Shaping a minibinder against YhbY

The target is the ribosome assembly RNA-binding protein YhbY from Clostridia: MITSKQRATLRSLANRLDTVMQIGKGGITESVITQAQQAISNKEMIKVRVLESALLTTREACEVLAEAIDAEPVQCIGSRFVLYKKNEKNPVIDLGK

The starting design is a 76-residue minibinder: SEEDDAEVDRLVQMIPQIEGKEAARLMLRLFGRLIEKLSKKTLRKLYRKLVKAYEKSKKRSEPIRRAIEIVAKALQ

Folding the sequences together gives this model.
């Protein structure tokens, strides 16, 4: 669990992120979960777009995928959300421990 | 209401697309949370539509069966 201060830091960083994956009409499948796990393990923070064709709202997709990959929701704005998961072995993002 | 009908349609469409064991677990959990706010009238409509979807499924879709059970429990 991250602190409010750490969350604010992550949100600032998230503004500069490019979308790394999308969720469409098929929703959150095993393939989507695997893709997200691989992406977040490398980058610690990923931005995901929920397409207009999706049956999930952005908030719903964020909550489901966050649980699926054991990540922390950072931001959910418009059709995009950002998740964070610390790479314990090789941390990338400095949150000022 | 029209908003409730649209929500029922979304919920009915959401379930047949579920693929995979872990995805099914997570999506059905979400489904359970989403229906908590629905009136019993709306839940009965959802139930009927899910039963129709199940009967049309050639392989007796497990996610649809589970969704029907969830709605039936909410109607008790």
């Amino acid at each position: 669990m991250i602190t409010s201060k750490q969350r604010a830091t992550l949100r600032s960083l998230a503004n500069r992120l490019d979308t790394v994956m999308q969720i469409g009409k098929g929703g959150i499948t095993e393939s989507v979960i695997t893709q997200a796990q691989q992406a977040i393990s490398n980058k610690e923070m990923i931005k995901v777009r929920v397409l207009e064709s999706a049956l999930l709202t952005t908030r719903e997709a964020c909550e489901v995928l966050a649980e699926a990959i054991d990540a922390e929701p950072v931001q959910c704005i418009g059709s995009r959300f950002v998740l964070y998961k610390k790479n314990e072995k090789n941390p990338v993002i400095d949150l000022g421990k | 209401s029209e908003e409730d009908d649209a929500e029922v349609d979304r919920l009915v469409q959401m379930i047949p697309q579920i693929e995979g064991k872990e995805a099914a677990r997570l999506m059905l959990r979400l489904f359970g949370r989403l229906i908590e706010k629905l009136s019993k009238k709306t839940l009965r409509k959802l139930y009927r539509k899910l039963v129709k979807a199940y009967e049309k499924s050639k392989k007796r879709s497990e996610p649809i069966r589970r969704a029907i059970e969830i709605v039936a429990k909410a109607l008790q």

The site on the target spans loop residues K25, G26, I28, T29, L55, L56 and T57, and helical residues E30, I33, E60, E63, V64, E67 and A68. It mixes hydrophobic patches with acidic side chains, and the binder meets it with its first two helices. Every structure and effect here comes from computer prediction, with nothing measured in a laboratory. Each variant is built on and compared with the template, the best design so far. Residues belong to the binder unless assigned to the target.

In helix 1, R10 lies against target L55, hydrogen-bonds to its backbone and forms a salt bridge with target E60, while M14 rests on target L56. What do R10Y and M14I together do to binding? They are predicted to weaken it greatly, and no reliable pose emerges. Tyrosine cannot make the salt bridge, and isoleucine is less flexible than methionine; either could matter.

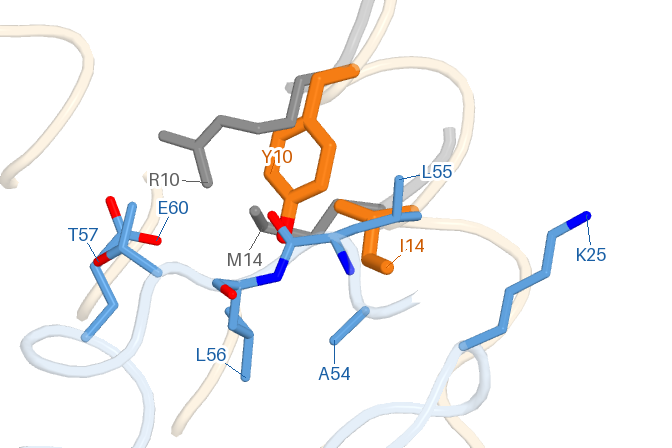
R10Y and M14I overlaid on the template's pose near target L55, L56 and E60, with old side chains gray, new ones orange and target residues blue. The close-ups each come from a single predicted structure, whose polar contacts are dashed; the discussion ignores those that don't recur across predictions.

In helix 2, L26 touches target E67 and A68, and L34 touches target E60. Does combining L26I with L34F weaken binding? Yes, severely, in the prediction. The binder cannot be placed with confidence, so no contacts explain why, although both mutations change the shape of a packing side chain.

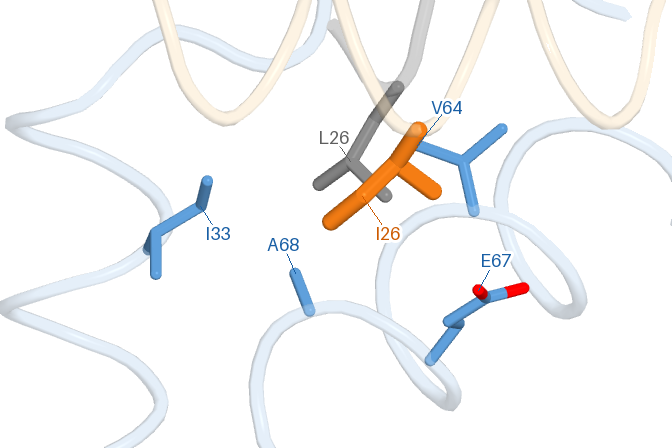
L26I beside target I33, V64, E67 and A68.

E22 hydrogen-bonds through its backbone to target E30, and L30 sits against target E60 and V64. Should E22A with L30K be carried forward? No; the pair seems to undermine predicted binding badly. A22 keeps the backbone bond, and K30 keeps its packing and adds a salt bridge to target E63, but A23 loses its backbone bond to target E30. Placing a charge against valine may cost more than the bridge repays, though the mutations cannot be separated.

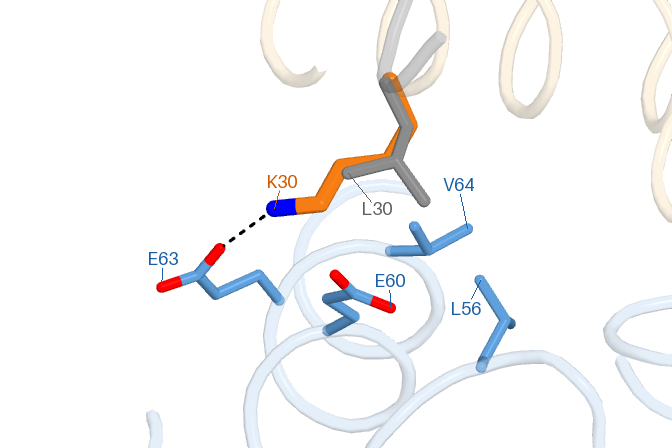
L30K among target L56, E60, E63 and V64.

Can you tell whether L30F alone, at that same contact with target E60 and V64, improves affinity? No, predicted affinity drops. The ring keeps both partners, and R33 gains a salt bridge to target E67, but L34 leaves target E60 and E7 approaches that like charge. The extra bulk probably shifts the surrounding fit.

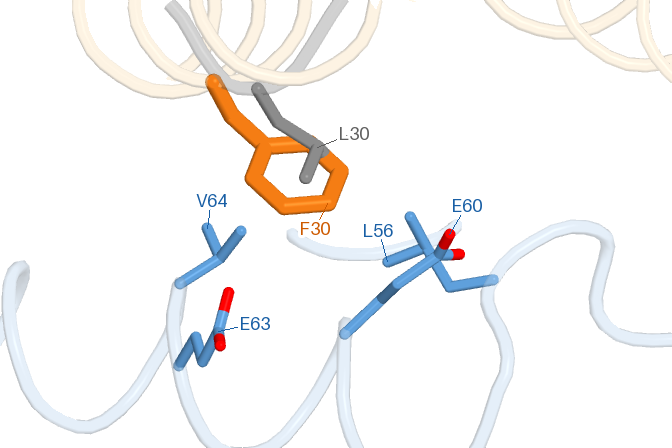
L30F among target L56, E60, E63 and V64.

Q17, in helix 1, lies against target K25. What verdict would you give Q17L? Favourable: modelled binding goes up, and this variant becomes the template. Leucine touches the same lysine. Much of a lysine side chain is hydrocarbon, which plausibly suits leucine better than it does a polar amide.

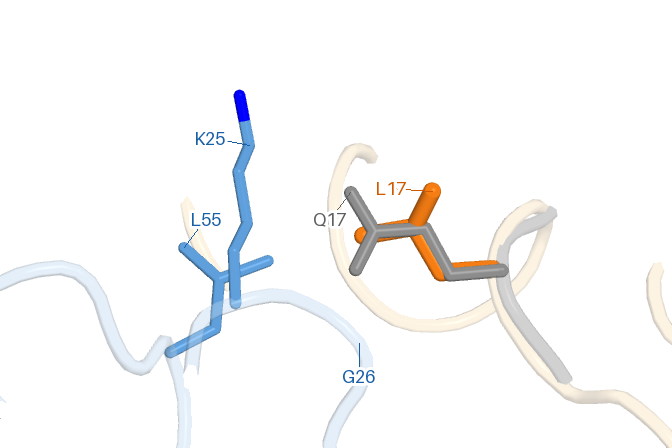
Q17L near target K25, G26 and L55.

R10 holds target L55 and E60, and L30 covers target E60 and V64. How do R10D and L30F affect recognition of the target? Predicted recognition suffers heavily, with no trustworthy pose. L30F alone did less harm on the earlier template, suggesting that aspartate adds damage by putting a negative charge near target E60.

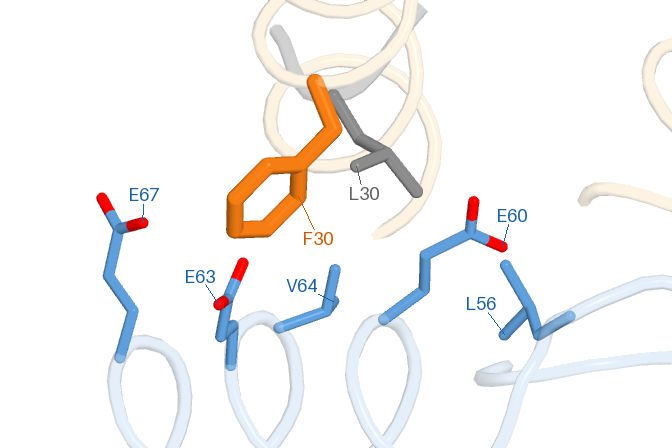
L30F, from the variant overlaid on the template's pose, near target E60, E63 and V64.

Q13 rests on target L55, and L30 on target E60 and V64. What happens to binding with Q13M and L30D? It is predicted to fall sharply. The binder adopts another pose, in which neither new residue keeps a stable contact. Aspartate seems poorly suited to a valine flanked by glutamates, though Q13M may contribute.

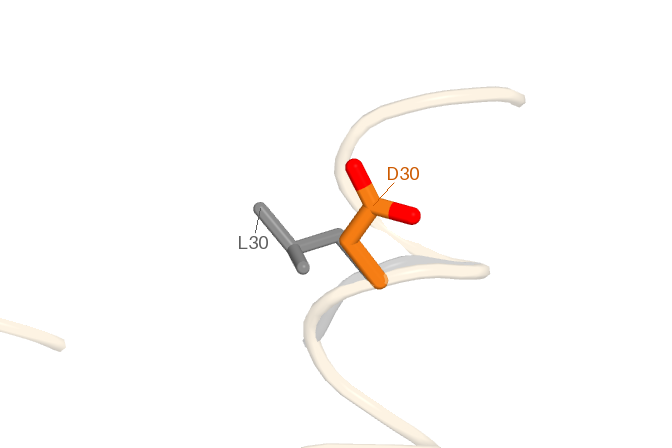
L30D with the template overlaid on the variant's pose, with no target residue near enough to draw.

Consider again R10, on target L55 and E60, and L30, on target E60 and V64. Do R10K and L30Y weaken binding? Yes, the predicted loss is large, and the pose is uncertain. Lysine keeps the charge but lacks arginine's broad hydrogen-bonding head, while tyrosine brings bulk much as phenylalanine did. Either might be responsible.

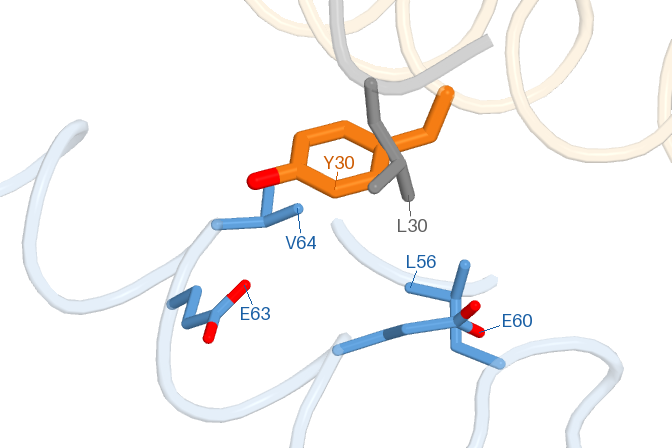
L30Y beside target L56, E60, E63 and V64.

E22 meets target E30 through its backbone. Does E22D belong in the next round? No; it appears to reduce modelled binding. The backbone bond survives, but the shorter side chain holds its negative charge close to target E30, so repulsion is the likely cost.

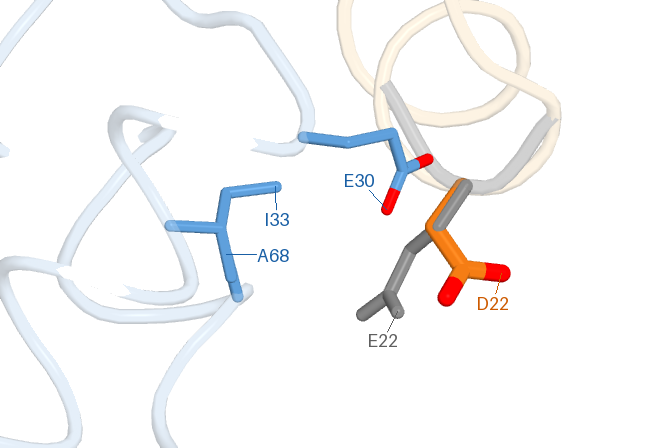
E22D near target E30, I33 and A68.

E19, in the loop between helices 1 and 2, only grazes target T29 and E30. Would E19Q improve affinity? No, predicted affinity is steady, and the template stays. Glutamine makes the same faint contacts, so the charge here probably matters little.

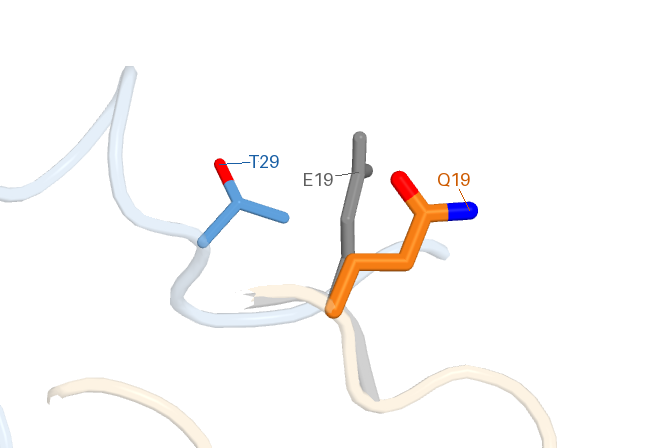
E19Q next to target T29.

R33, in helix 2, forms a salt bridge with target E63. How would you judge R33Y? Very unfavourable; computed binding goes far down. Tyrosine finds no lasting partner, and Q13 and M14 both lose touch with target L55. The salt bridge may therefore help position the whole binder.

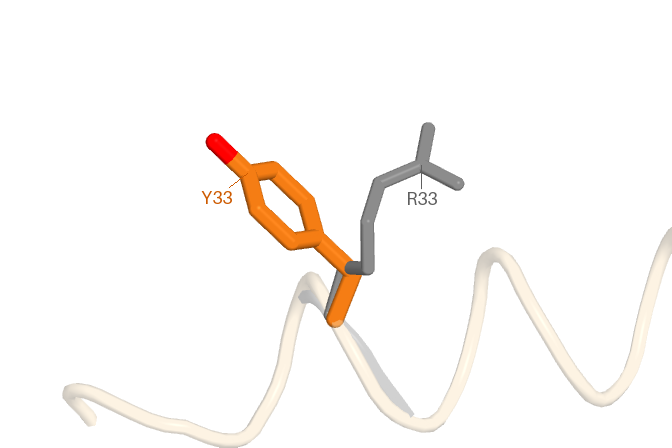
R33Y with the template overlaid on the variant's pose, with no target residue within drawing range.

L34 leans on target E60. What effect does L34Q have on recognition? Recognition suffers in the model, even though glutamine hydrogen-bonds to that glutamate. An exposed hydrogen bond competes with water, and may be worth less than the leucine packing it replaces.

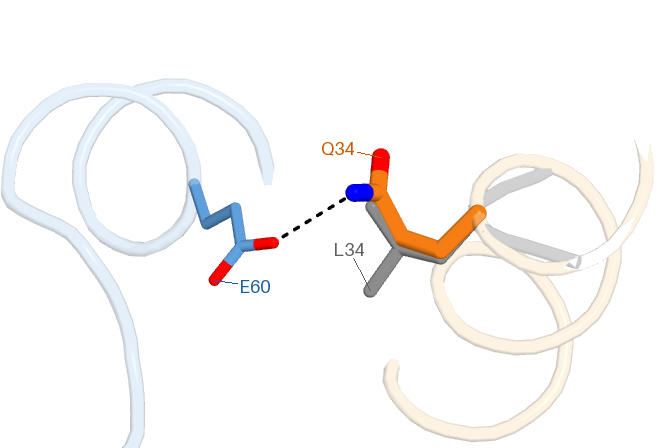
L34Q beside target E60.

Q13 contacts target L55, and L17 contacts target K25. What do Q13H and L17M do to binding? They weaken it, by prediction. M17 reaches target K25 and G26, and E19 gains a backbone bond to target E30, but H13 only brushes target L55 and M14 slips off it. Poorer coverage of that leucine may outweigh the gains.

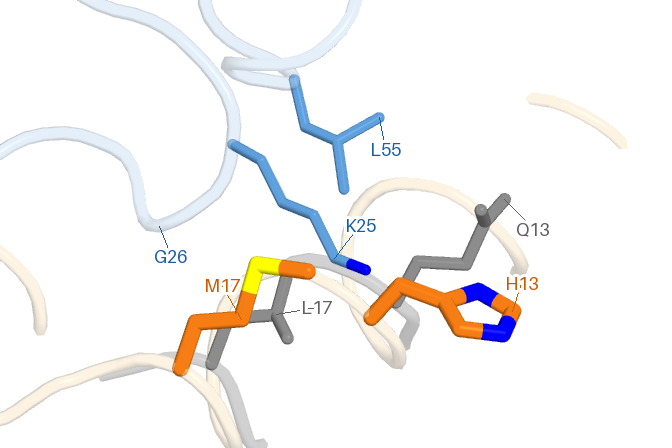
L17M and Q13H near target K25, G26 and L55.

With L17 on target K25 and E19 at the fringe of target T29 and E30, does pairing L17M with E19P weaken binding? Yes, the model predicts a steep decline. M17 leaves target K25 and just skims target T29 and E30, P19 meets target I33, and Q13 loses target L55. Proline may reshape the loop and displace helix 1, though it is not tested alone.

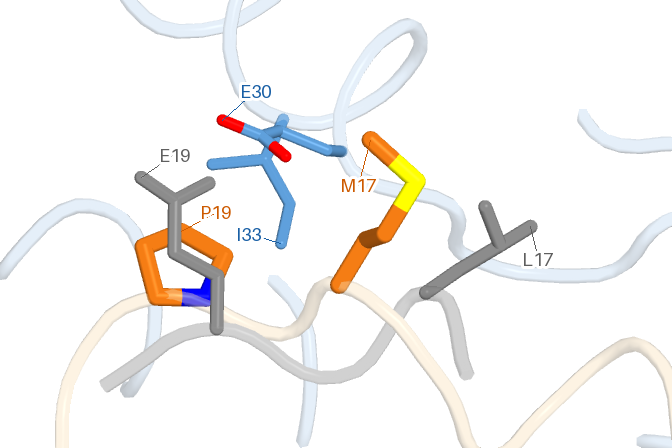
L17M and E19P near target E30 and I33, with the template overlaid on the variant's pose.

R10 grips target L55 and E60, whereas E19 hardly reaches target T29 and E30. Should R10H and E19L be kept? No; they seem to damage predicted binding severely, leaving no dependable pose. Histidine is shorter than arginine and mostly uncharged, making it the likelier cause, but E19L cannot be cleared.

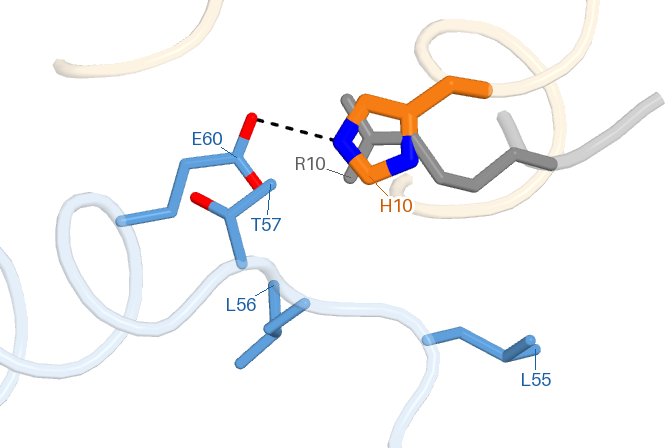
R10H near target L55, L56, T57 and E60.

Q13 sits on target L55, and L34 on target E60. Might Q13I with L34A improve affinity? No, predicted affinity drops a long way. I13 still touches target L55, but A34 makes no consistent contact and M14 loses target L56. Alanine is probably too short to stand in for leucine, and isoleucine may also disturb its neighbour.

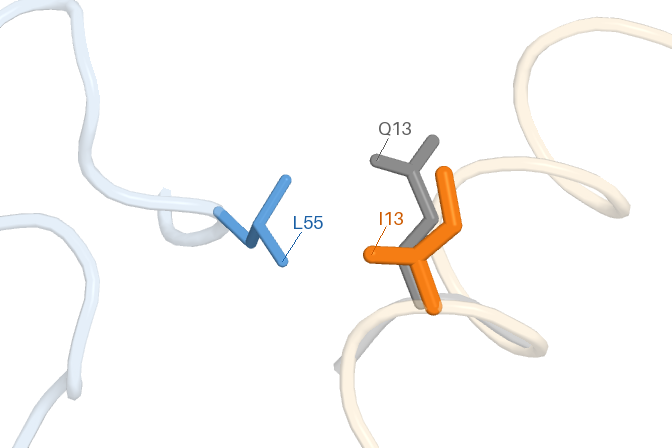
Q13I against target L55.

A23, early in helix 2, nestles against target T29 and makes a backbone hydrogen bond to target E30. What is your verdict on A23H? Strongly unfavourable; modelled binding falls steeply. Histidine touches target I28 and T29 and bonds to the backbone of the former. However, the backbone bonds from positions 21 and 23 to target E30 disappear, and R10 and M14 stop packing against target L55. The ring likely pries open a close fit.

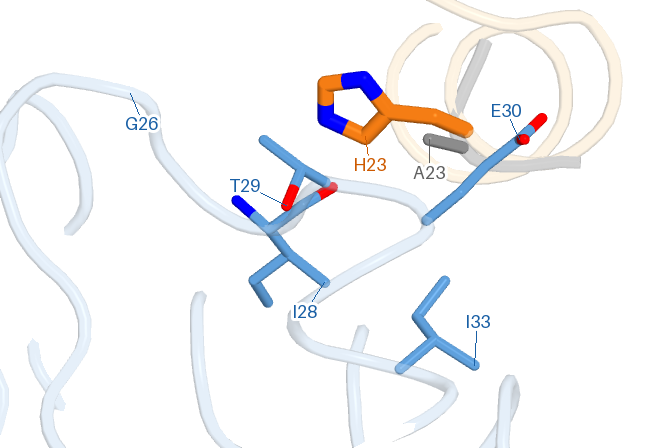
A23H among target G26, I28, T29, E30 and I33.

E22 bonds through its backbone to target E30, and L26 lies on target E67 and A68. How do E22I and L26Y change recognition? Predicted recognition improves, and this variant becomes the template. Both positions keep their partners, and R33 gains a salt bridge to target E67. Isoleucine removes a negative charge near target E30, and tyrosine offers a broader packing surface. Either could help, and the new bridge is not sufficient explanation, since it also appeared with L30F.

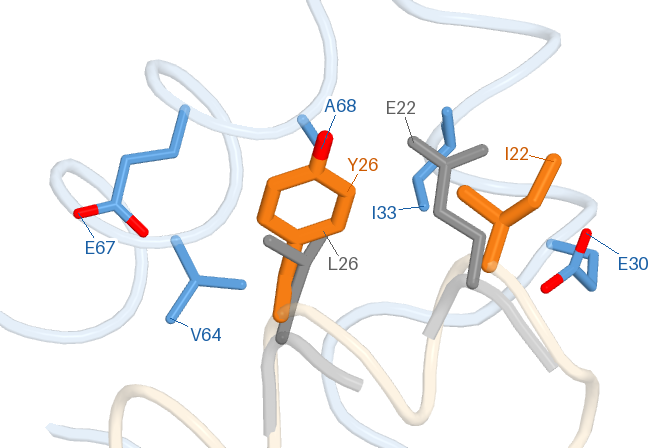
L26Y and E22I near target E30, I33, V64, E67 and A68.

The best design overall carries Q17L, E22I and L26Y, and is predicted to bind far better than the start, with a confidently modelled interface: SEEDDAEVDRLVQMIPLIEGKIAARYMLRLFGRLIEKLSKKTLRKLYRKLVKAYEKSKKRSEPIRRAIEIVAKALQ

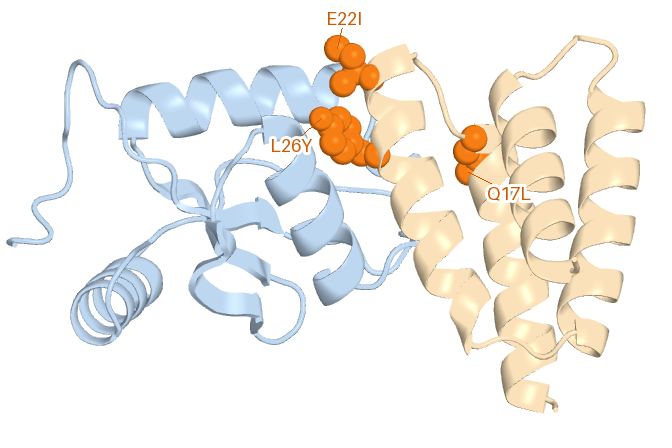
The whole final complex, with the target pale blue, the binder pale orange and side chains that differ from the start as orange spheres.

What, then, does this target want? The predictions favor arginines facing its acidic helix: R33 for target E63 and E67, and R10 for target E60 and the L55 backbone, although R10 is only ever changed alongside another residue. They favor leucine at 17 against target K25, and at 30 and 34 against target V64 and E60, with Q13 and M14 retained over target L55 and L56. The backbone of residues 21 to 23 should stay close to target E30, with a small alanine at 23. Isoleucine at 22 and tyrosine at 26 are favored as a pair, while position 19 tolerates glutamine.

The predictions argue against aspartate near the target's glutamates, bulk at 23, aromatic or charged residues at 30, and losing the arginine at 33. They also discourage trading a well-fitted leucine for a polar contact, since a new hydrogen bond or salt bridge may not repay the fit it disturbs.